# Editing a nanobody against a YceI-like protein

The starting design is a 126-residue nanobody modelled against a lipid/polyisoprenoid-binding YceI-like domain-containing protein from leotiomyceta.

Target sequence: MLRKFLILLCYSAAGALATKGVFNPPKGTSFLTIDYRVGFPMNVTTLDGEVAAVPIVSGTIKGRFNGHIVQNVSSSLEGELESDRGVFTSFDARYLFENDDGERILATVLGATSYSSKDLHGLGYATLRTTIKGLEWVNTAMFVAEWMGRYGGRGAEIEIFELTTGGRIDCDPIHAAFPPS

Starting nanobody: QVQLVESGGGLVQPGGSLRLSCAASGFDFSKFSMNWVRQPPGKGLEWVSGILNKTNIKTYADSVEGRFTIIRDNDKKMVYLQMTSLKTEDTAVYYCAKDKGWDPWLLGDLEYLDSEGQGTQVTVSS

Computed backbone of the complex, before any changes:
């Protein structure tokens, strides 16, 4: 009886969203936001196109961690991506986050930025590595980053979301669910 | 050696139209974003419009959006600014500028631009 009831609840929720899937969509939970500024890029012409190395001038971090981006060691590499669907750049960033106590998180973001006449917008995978007490769980968590900027602003806002499973559409349990509880 | 030569300015009444031209030489034109900037009388430089090097993505300052159109011709190494519905506050010397390197992220940033030409005067008055 209880198993049949749980199966009905899962199918009711999944039936509105799925056509041919195995899993419900992953869930994103906000972890932190960054408001950051960039400096002038240094450009390199490669055989595959132009790449810009973009320094970080400043960044304010708020959320489950509060602090700043450490400049001089934090930057992004941004290269051309071929597409018939618009203008895109790769986004390959390494940041060092630091709080007022001098505690640090090493962050990476790997994704792409899309460009319009009005703004830029991007999505990427993020990793966080740290030994900060109470945040050790981030070392094995999965994250996504989303960012948006406006021309002339010299920066963007980034939000990082923890990614968790939406579960199977058929409600079969996931015993090794990512991340572990 | 980078050369940018602006032309097409003049005296026009409010509501009128002008088309500015910029002839570019001395660099690989198709690799750079091109921009128009202007200097109103007694004021500093103001960014007007930009166009990316490999696409038709065009950007405009709020004060000119809907009235001005930027156009590039990579074969002729030309940039144009089609201005319509001109206002007295559009009075300025207009300069063509290239960016300092490829980065769409900084399009519209005055400090990221190189202006080399003498400019062309646009005067809007009755």

Numbering is sequential along each chain. The binder's long third loop, from Trp102 to Tyr112, lies across target strands and loops around Phe40, Asn43, Tyr115 and Arg154. Another binder stretch, from Lys54 to Glu65, meets target Glu80, Val87 and the loop from Ser116 to Lys118. All structures and outcomes here are computed, not measured, and real binding may differ.

## Round 1: K54R/W102Y/E111W

Would K54R/W102Y/E111W impair recognition of the target?

Yes, predicted recognition suffers, and the starting design remains the running best. Originally, binder Lys54 and Glu111 form salt bridges with target Glu80 and Arg154, respectively, while binder Trp102 lies against target Gly79, Glu80 and Thr89. The variant cannot be placed reliably, so its contacts are unknown, and no single edit can be blamed.

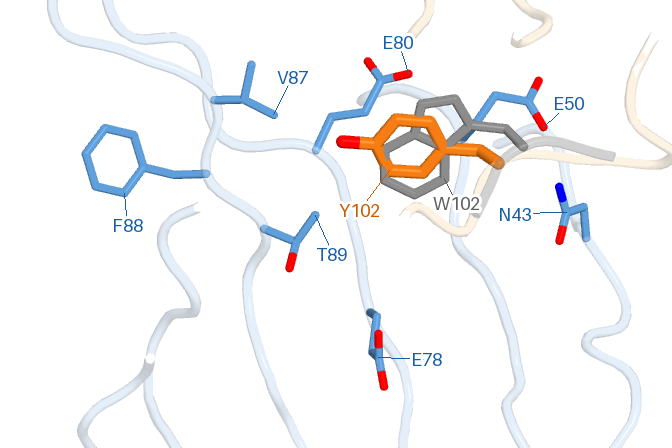
W102Y near target Asn43, Glu78, Glu80 and Thr89, with the old side chain gray, the new one orange and target residues blue. Throughout, dashed lines are the polar contacts of just the one model drawn; some don't hold up in repeat predictions, and the text doesn't count them.

## Round 2: E111Y

If the binder carried E111Y, would it bind more strongly?

No, binding is expected to weaken. Binder Glu111 rests against target Phe40 and pairs with the positive Arg154. With tyrosine, the binder's placement is uncertain, but losing that charge pairing is a plausible cause.

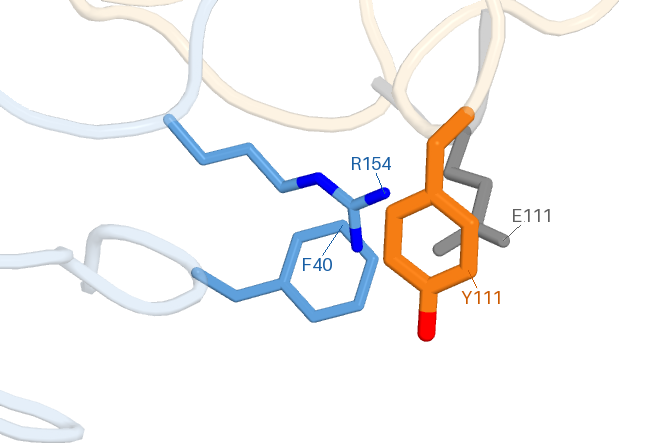
E111Y beside target Phe40 and Arg154.

## Round 3: D103A

What would D103A do to target engagement?

Stronger engagement is predicted, and this becomes the running best. Binder Asp103 touches target Pro41 but sits close to Glu78, another negative side chain. Alanine only grazes Pro41 and probably helps by removing the repulsion.

The loop also adjusts. Binder Trp105 trades target Tyr36 and Gly155 for Val54, and binder Leu107 gives up a backbone hydrogen bond with target Gly152 while settling against Tyr151.

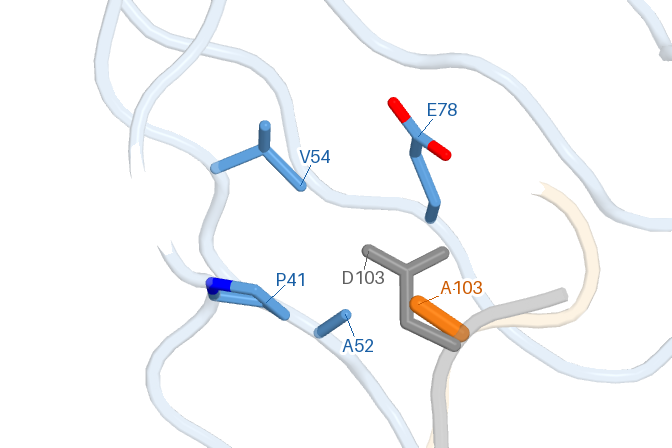
D103A with target Pro41, Ala52, Val54 and Glu78.

## Round 4: T55E

Is it true that T55E would impair recognition?

No, modelled recognition stays about the same, and the edit is not kept. Threonine and glutamate at binder position 55 both lean on target Val87, and the added charge finds no partner.

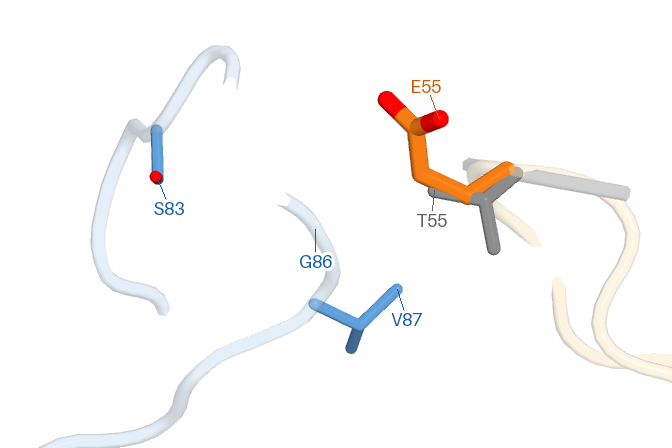
T55E near target Ser83, Gly86 and Val87.

## Round 5: P104K

With P104K, would binding get stronger?

No, predicted binding weakens. Binder Pro104 fits against target Thr89 and Tyr115, whereas lysine keeps only Tyr115. Proline's compact ring probably both fills this spot and steadies the loop, which a flexible, charged chain would do less well.

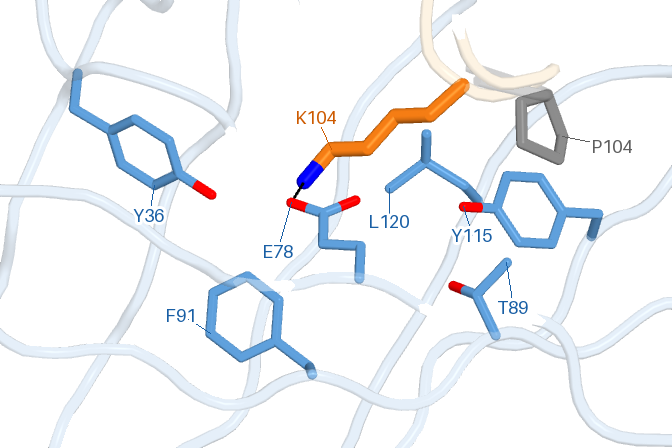
P104K among target Tyr36, Glu78, Thr89 and Tyr115.

## Round 6: K58T

How would K58T affect target engagement?

Engagement is expected to strengthen, so K58T joins D103A in the running best. Binder Lys58 hardly reaches target Ser117, but Thr58 makes a backbone hydrogen bond to it. Threonine suits extended strands and may hold the backbone in a better position. Elsewhere, binder Lys31 gains a salt bridge with target Glu50.

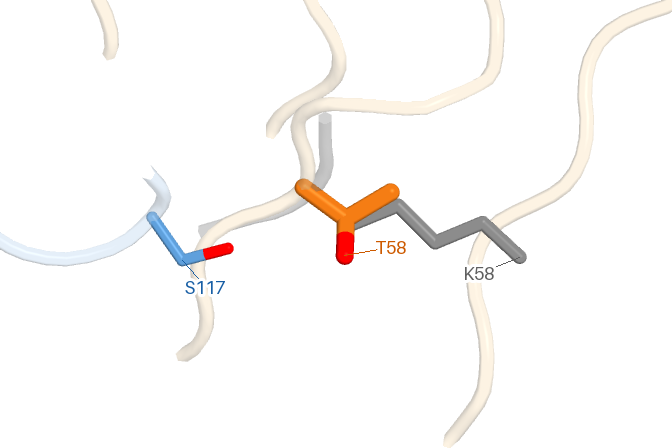
K58T beside target Ser117.

## Round 7: W102S

Would W102S harm recognition of the target?

Yes, predicted recognition falls sharply. In the running best, binder Trp102 spreads over target Glu50, Ala52, Glu78, Gly79, Glu80 and Thr89, with a backbone hydrogen bond to Asn43. Serine still hydrogen-bonds to Asn43 but leaves that surface uncovered, which likely explains the loss. Binder Trp105 also shifts, and binder Leu106 leaves target Phe40.

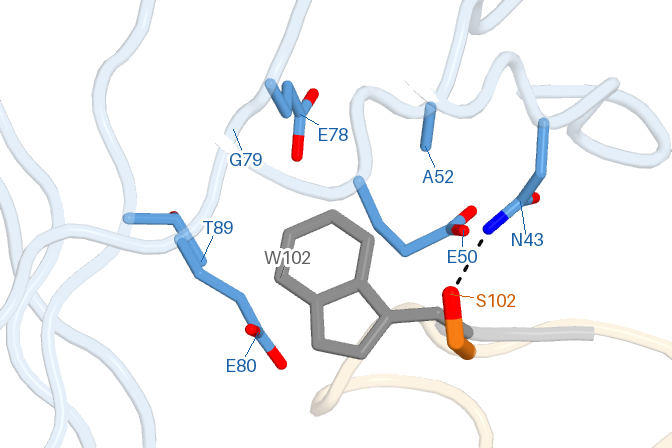
W102S with target Asn43, Glu50, Glu78 and Thr89.

## Round 8: L52V/W105Q/D109Y

If the binder carried L52V/W105Q/D109Y, would it hold the target more tightly?

No, it is predicted to bind far more weakly. Beforehand, binder Leu52 touches target Val87, binder Trp105 nestles among target Pro41, Ala52, Val54 and Glu78, and binder Asp109 pairs with target Arg154. The edits shrink two hydrophobic side chains and remove a charge. No dependable arrangement of the complex emerges, and their separate effects are unknown.

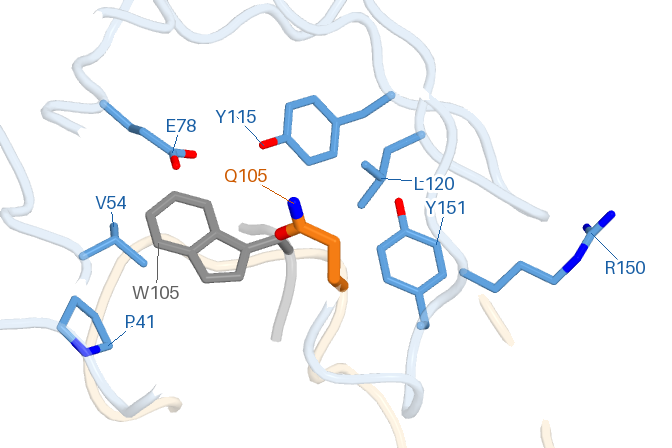
W105Q near target Pro41, Val54 and Glu78, with the variant laid onto the earlier design's pose.

## Round 9: W105L

What would W105L mean for target engagement?

Much weaker engagement is expected. Leucine leaves the patch that binder Trp105 occupies around target Pro41 and Val54. It lies instead against target Val38, Leu120, Gly149 and Gly155, with backbone hydrogen bonds to Gly152, Gly153 and Arg154.

Meanwhile, binder Trp102 loses target Glu50 and Glu78, and binder Thr59 loses target Ser117. The large ring seems to hold the wider interface in place, and the new contacts do not make up for it.

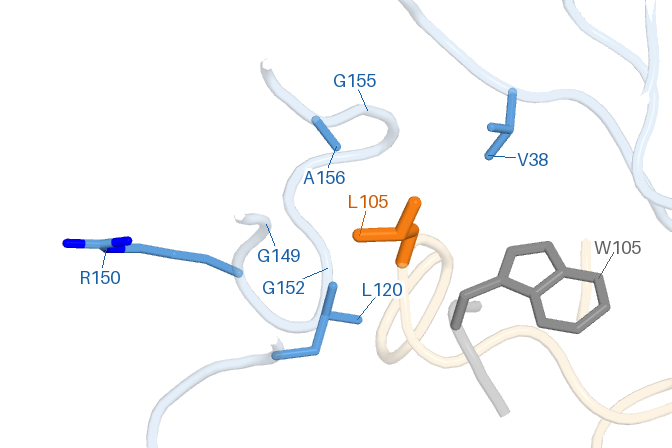
W105L near target Val38, Leu120 and Gly152, with the old binder laid onto the new pose.

## Round 10: K54A/T55E/T59I

Is it true that K54A/T55E/T59I would impair recognition?

No, predicted recognition improves, and all three edits enter the running best. Binder position 54 swaps a glancing touch on target Glu82 for one on Val87, and binder position 55 has no lasting contact before or after. Binder Ile59, like the threonine it replaces, lies against target Ser117 and Tyr151. A more hydrophobic side chain may suit that aromatic ring, but the contacts do not reveal which edit helps.

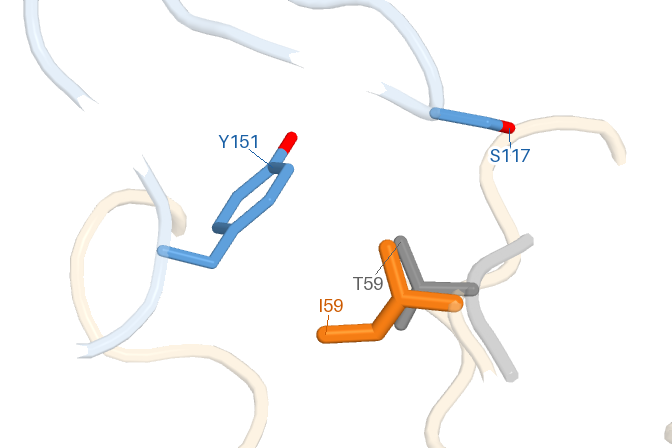
T59I beside target Ser117 and Tyr151.

## Round 11: I59R/G101I/D109E

Would binding strengthen with I59R/G101I/D109E?

No, computed binding weakens. Binder Arg59 keeps target Tyr151 but loses Ser117. Binder Ile101 meets target Phe40, Pro41 and Asn43, where glycine only brushes Asn43. Binder Glu109 retains the salt bridge with target Arg154 and adds a hydrogen bond to the Gly152 backbone.

However, binder Leu106 and Glu111 lose target Phe40, and binder Tyr112 loses target Pro41. The new isoleucine may displace them, though its effect is not isolated.

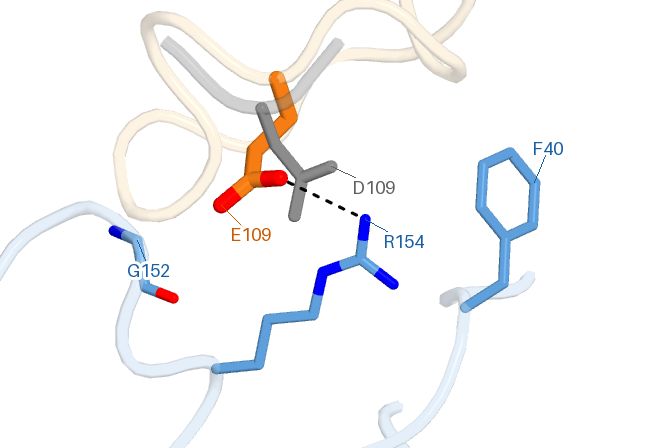
D109E with target Phe40, Gly152 and Arg154.

## Round 12: L107M

How would target engagement respond to L107M?

It is predicted to weaken. Leucine and methionine at binder position 107 both rest on target Tyr151, and binder Ile57 even gains target Tyr115. The contacts do not explain this result.

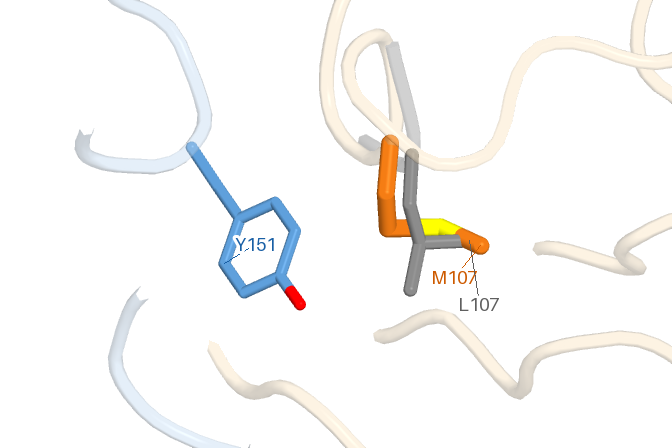
L107M beside target Tyr151.

## Round 13: D109K

Would D109K impair recognition of the target?

Yes, modelled recognition is severely impaired. Binder Asp109 forms a salt bridge with target Arg154, whereas lysine lies against Gly152. Binder Glu111 also loses its hold on target Arg154 and Phe40. Reversing the charge probably repels the arginine and unsettles this whole patch, and a regained backbone hydrogen bond between binder Leu107 and target Gly152 does not compensate.

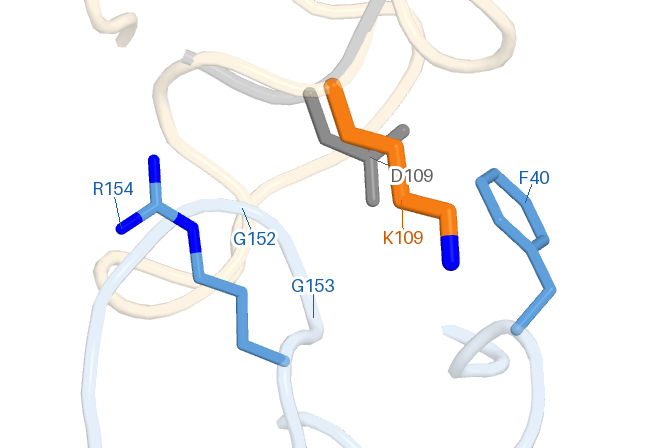
D109K near target Phe40, Gly152, Gly153 and Arg154.

## Round 14: A54V/L107Y/Y112F

If the binder carried A54V/L107Y/Y112F, would binding get stronger?

No, a large drop is predicted. Binder Val54 sits more fully on target Val87, and binder Tyr107 keeps target Tyr151 while adding a backbone hydrogen bond with Gly152. Binder Phe112, lacking tyrosine's hydroxyl, keeps target Phe40 but exchanges Pro41 for Arg154.

Farther off, binder Thr58 loses its hydrogen bond to target Ser117, and binder Trp105 moves from target Pro41 and Ala52 toward Val38. These shifts may account for the drop, but cannot be traced to one edit.

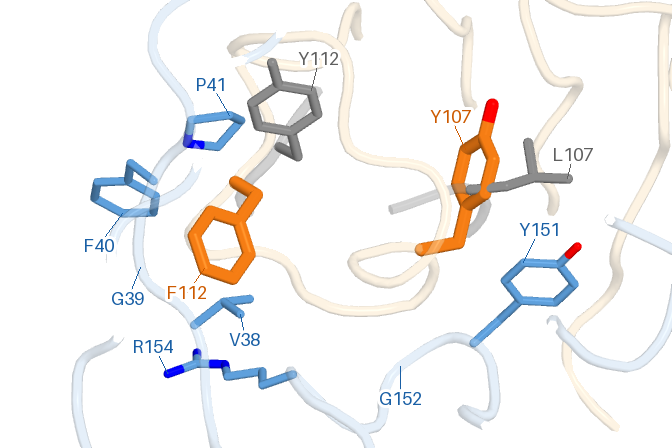
Y112F and L107Y with target Phe40, Pro41, Tyr151 and Arg154.

## Round 15: W102N

What consequence would W102N have for engagement?

Far weaker engagement is expected. Asparagine touches target Glu50 and hydrogen-bonds to its backbone, but gives up the rest of the surface under binder Trp102. Binder Trp105 also loses target Ala52. As with serine, a small polar group seems unable to replace a broad ring.

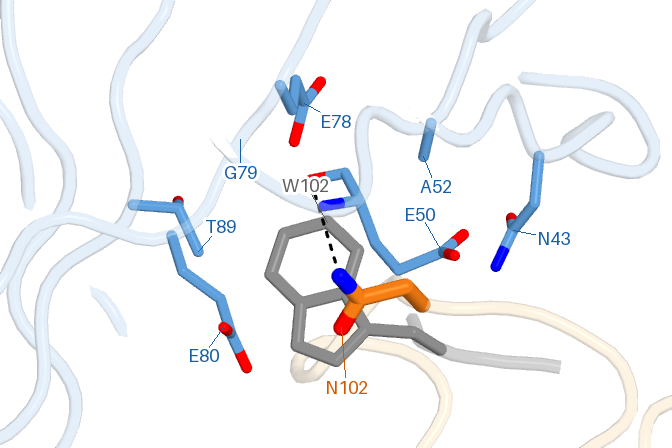
W102N among target Asn43, Glu50, Ala52 and Glu78.

## Round 16: W102K

Is it true that W102K would harm recognition?

Yes, predicted recognition is much poorer. Lysine forms a salt bridge with target Glu50 but loses tryptophan's other contacts. Binder Trp105 slips off target Ala52, and binder Leu106 off target Phe40. Although this target patch is acidic, covering it appears to matter more than matching its charge.

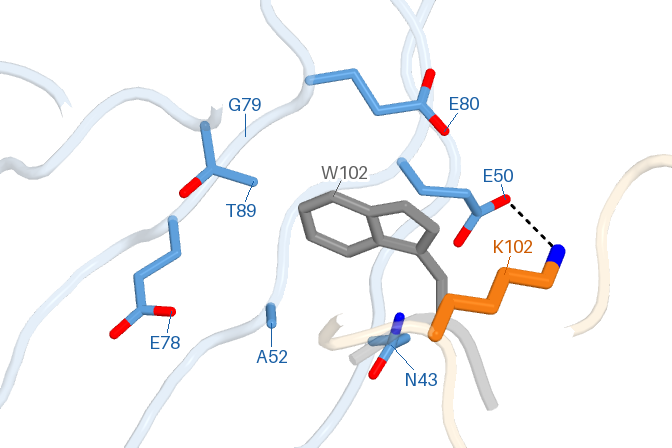
W102K near target Glu50, Glu78 and Glu80.

## The resulting design

The best design overall is the running best from round 10, carrying K54A/T55E/K58T/T59I/D103A. It is predicted to bind far better than the start, and its interface is modelled with confidence.

Final nanobody: QVQLVESGGGLVQPGGSLRLSCAASGFDFSKFSMNWVRQPPGKGLEWVSGILNAENITIYADSVEGRFTIIRDNDKKMVYLQMTSLKTEDTAVYYCAKDKGWAPWLLGDLEYLDSEGQGTQVTVSS

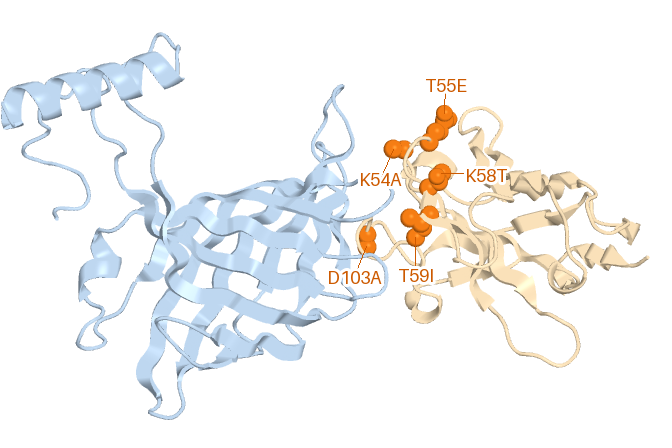
The final complex, with the target pale blue, the binder pale orange and side chains that differ from the start as orange spheres.

## What does this target want from a binder?

The predictions favor tryptophan at binder positions 102 and 105. The first covers the target strands around Glu50, Glu78 and Thr89, and the second sits among target Pro41, Ala52 and Val54. Between them, they favor a small, neutral residue at 103, near target Glu78, and proline at 104.

They also favor acidic side chains at binder positions 109 and 111, both paired with target Arg154. Around these, the best design holds binder Leu106 and Tyr112 against target Phe40, and binder Leu107 and Ile59 against target Tyr151, although Ile59 is supported only as part of a combined edit. Threonine is favored at binder position 58, where it makes a backbone hydrogen bond to target Ser117. Binder Leu52 and Ile57 on target Val87, and binder Glu65 paired with target Lys118, complete the interface but are not tested individually.

The predictions argue against an acid at binder position 103, lysine at 104 or 109, methionine at 107 and tyrosine at 111. They weigh heavily against replacing either interface tryptophan with a smaller side chain, even one that brings a new hydrogen bond or salt bridge.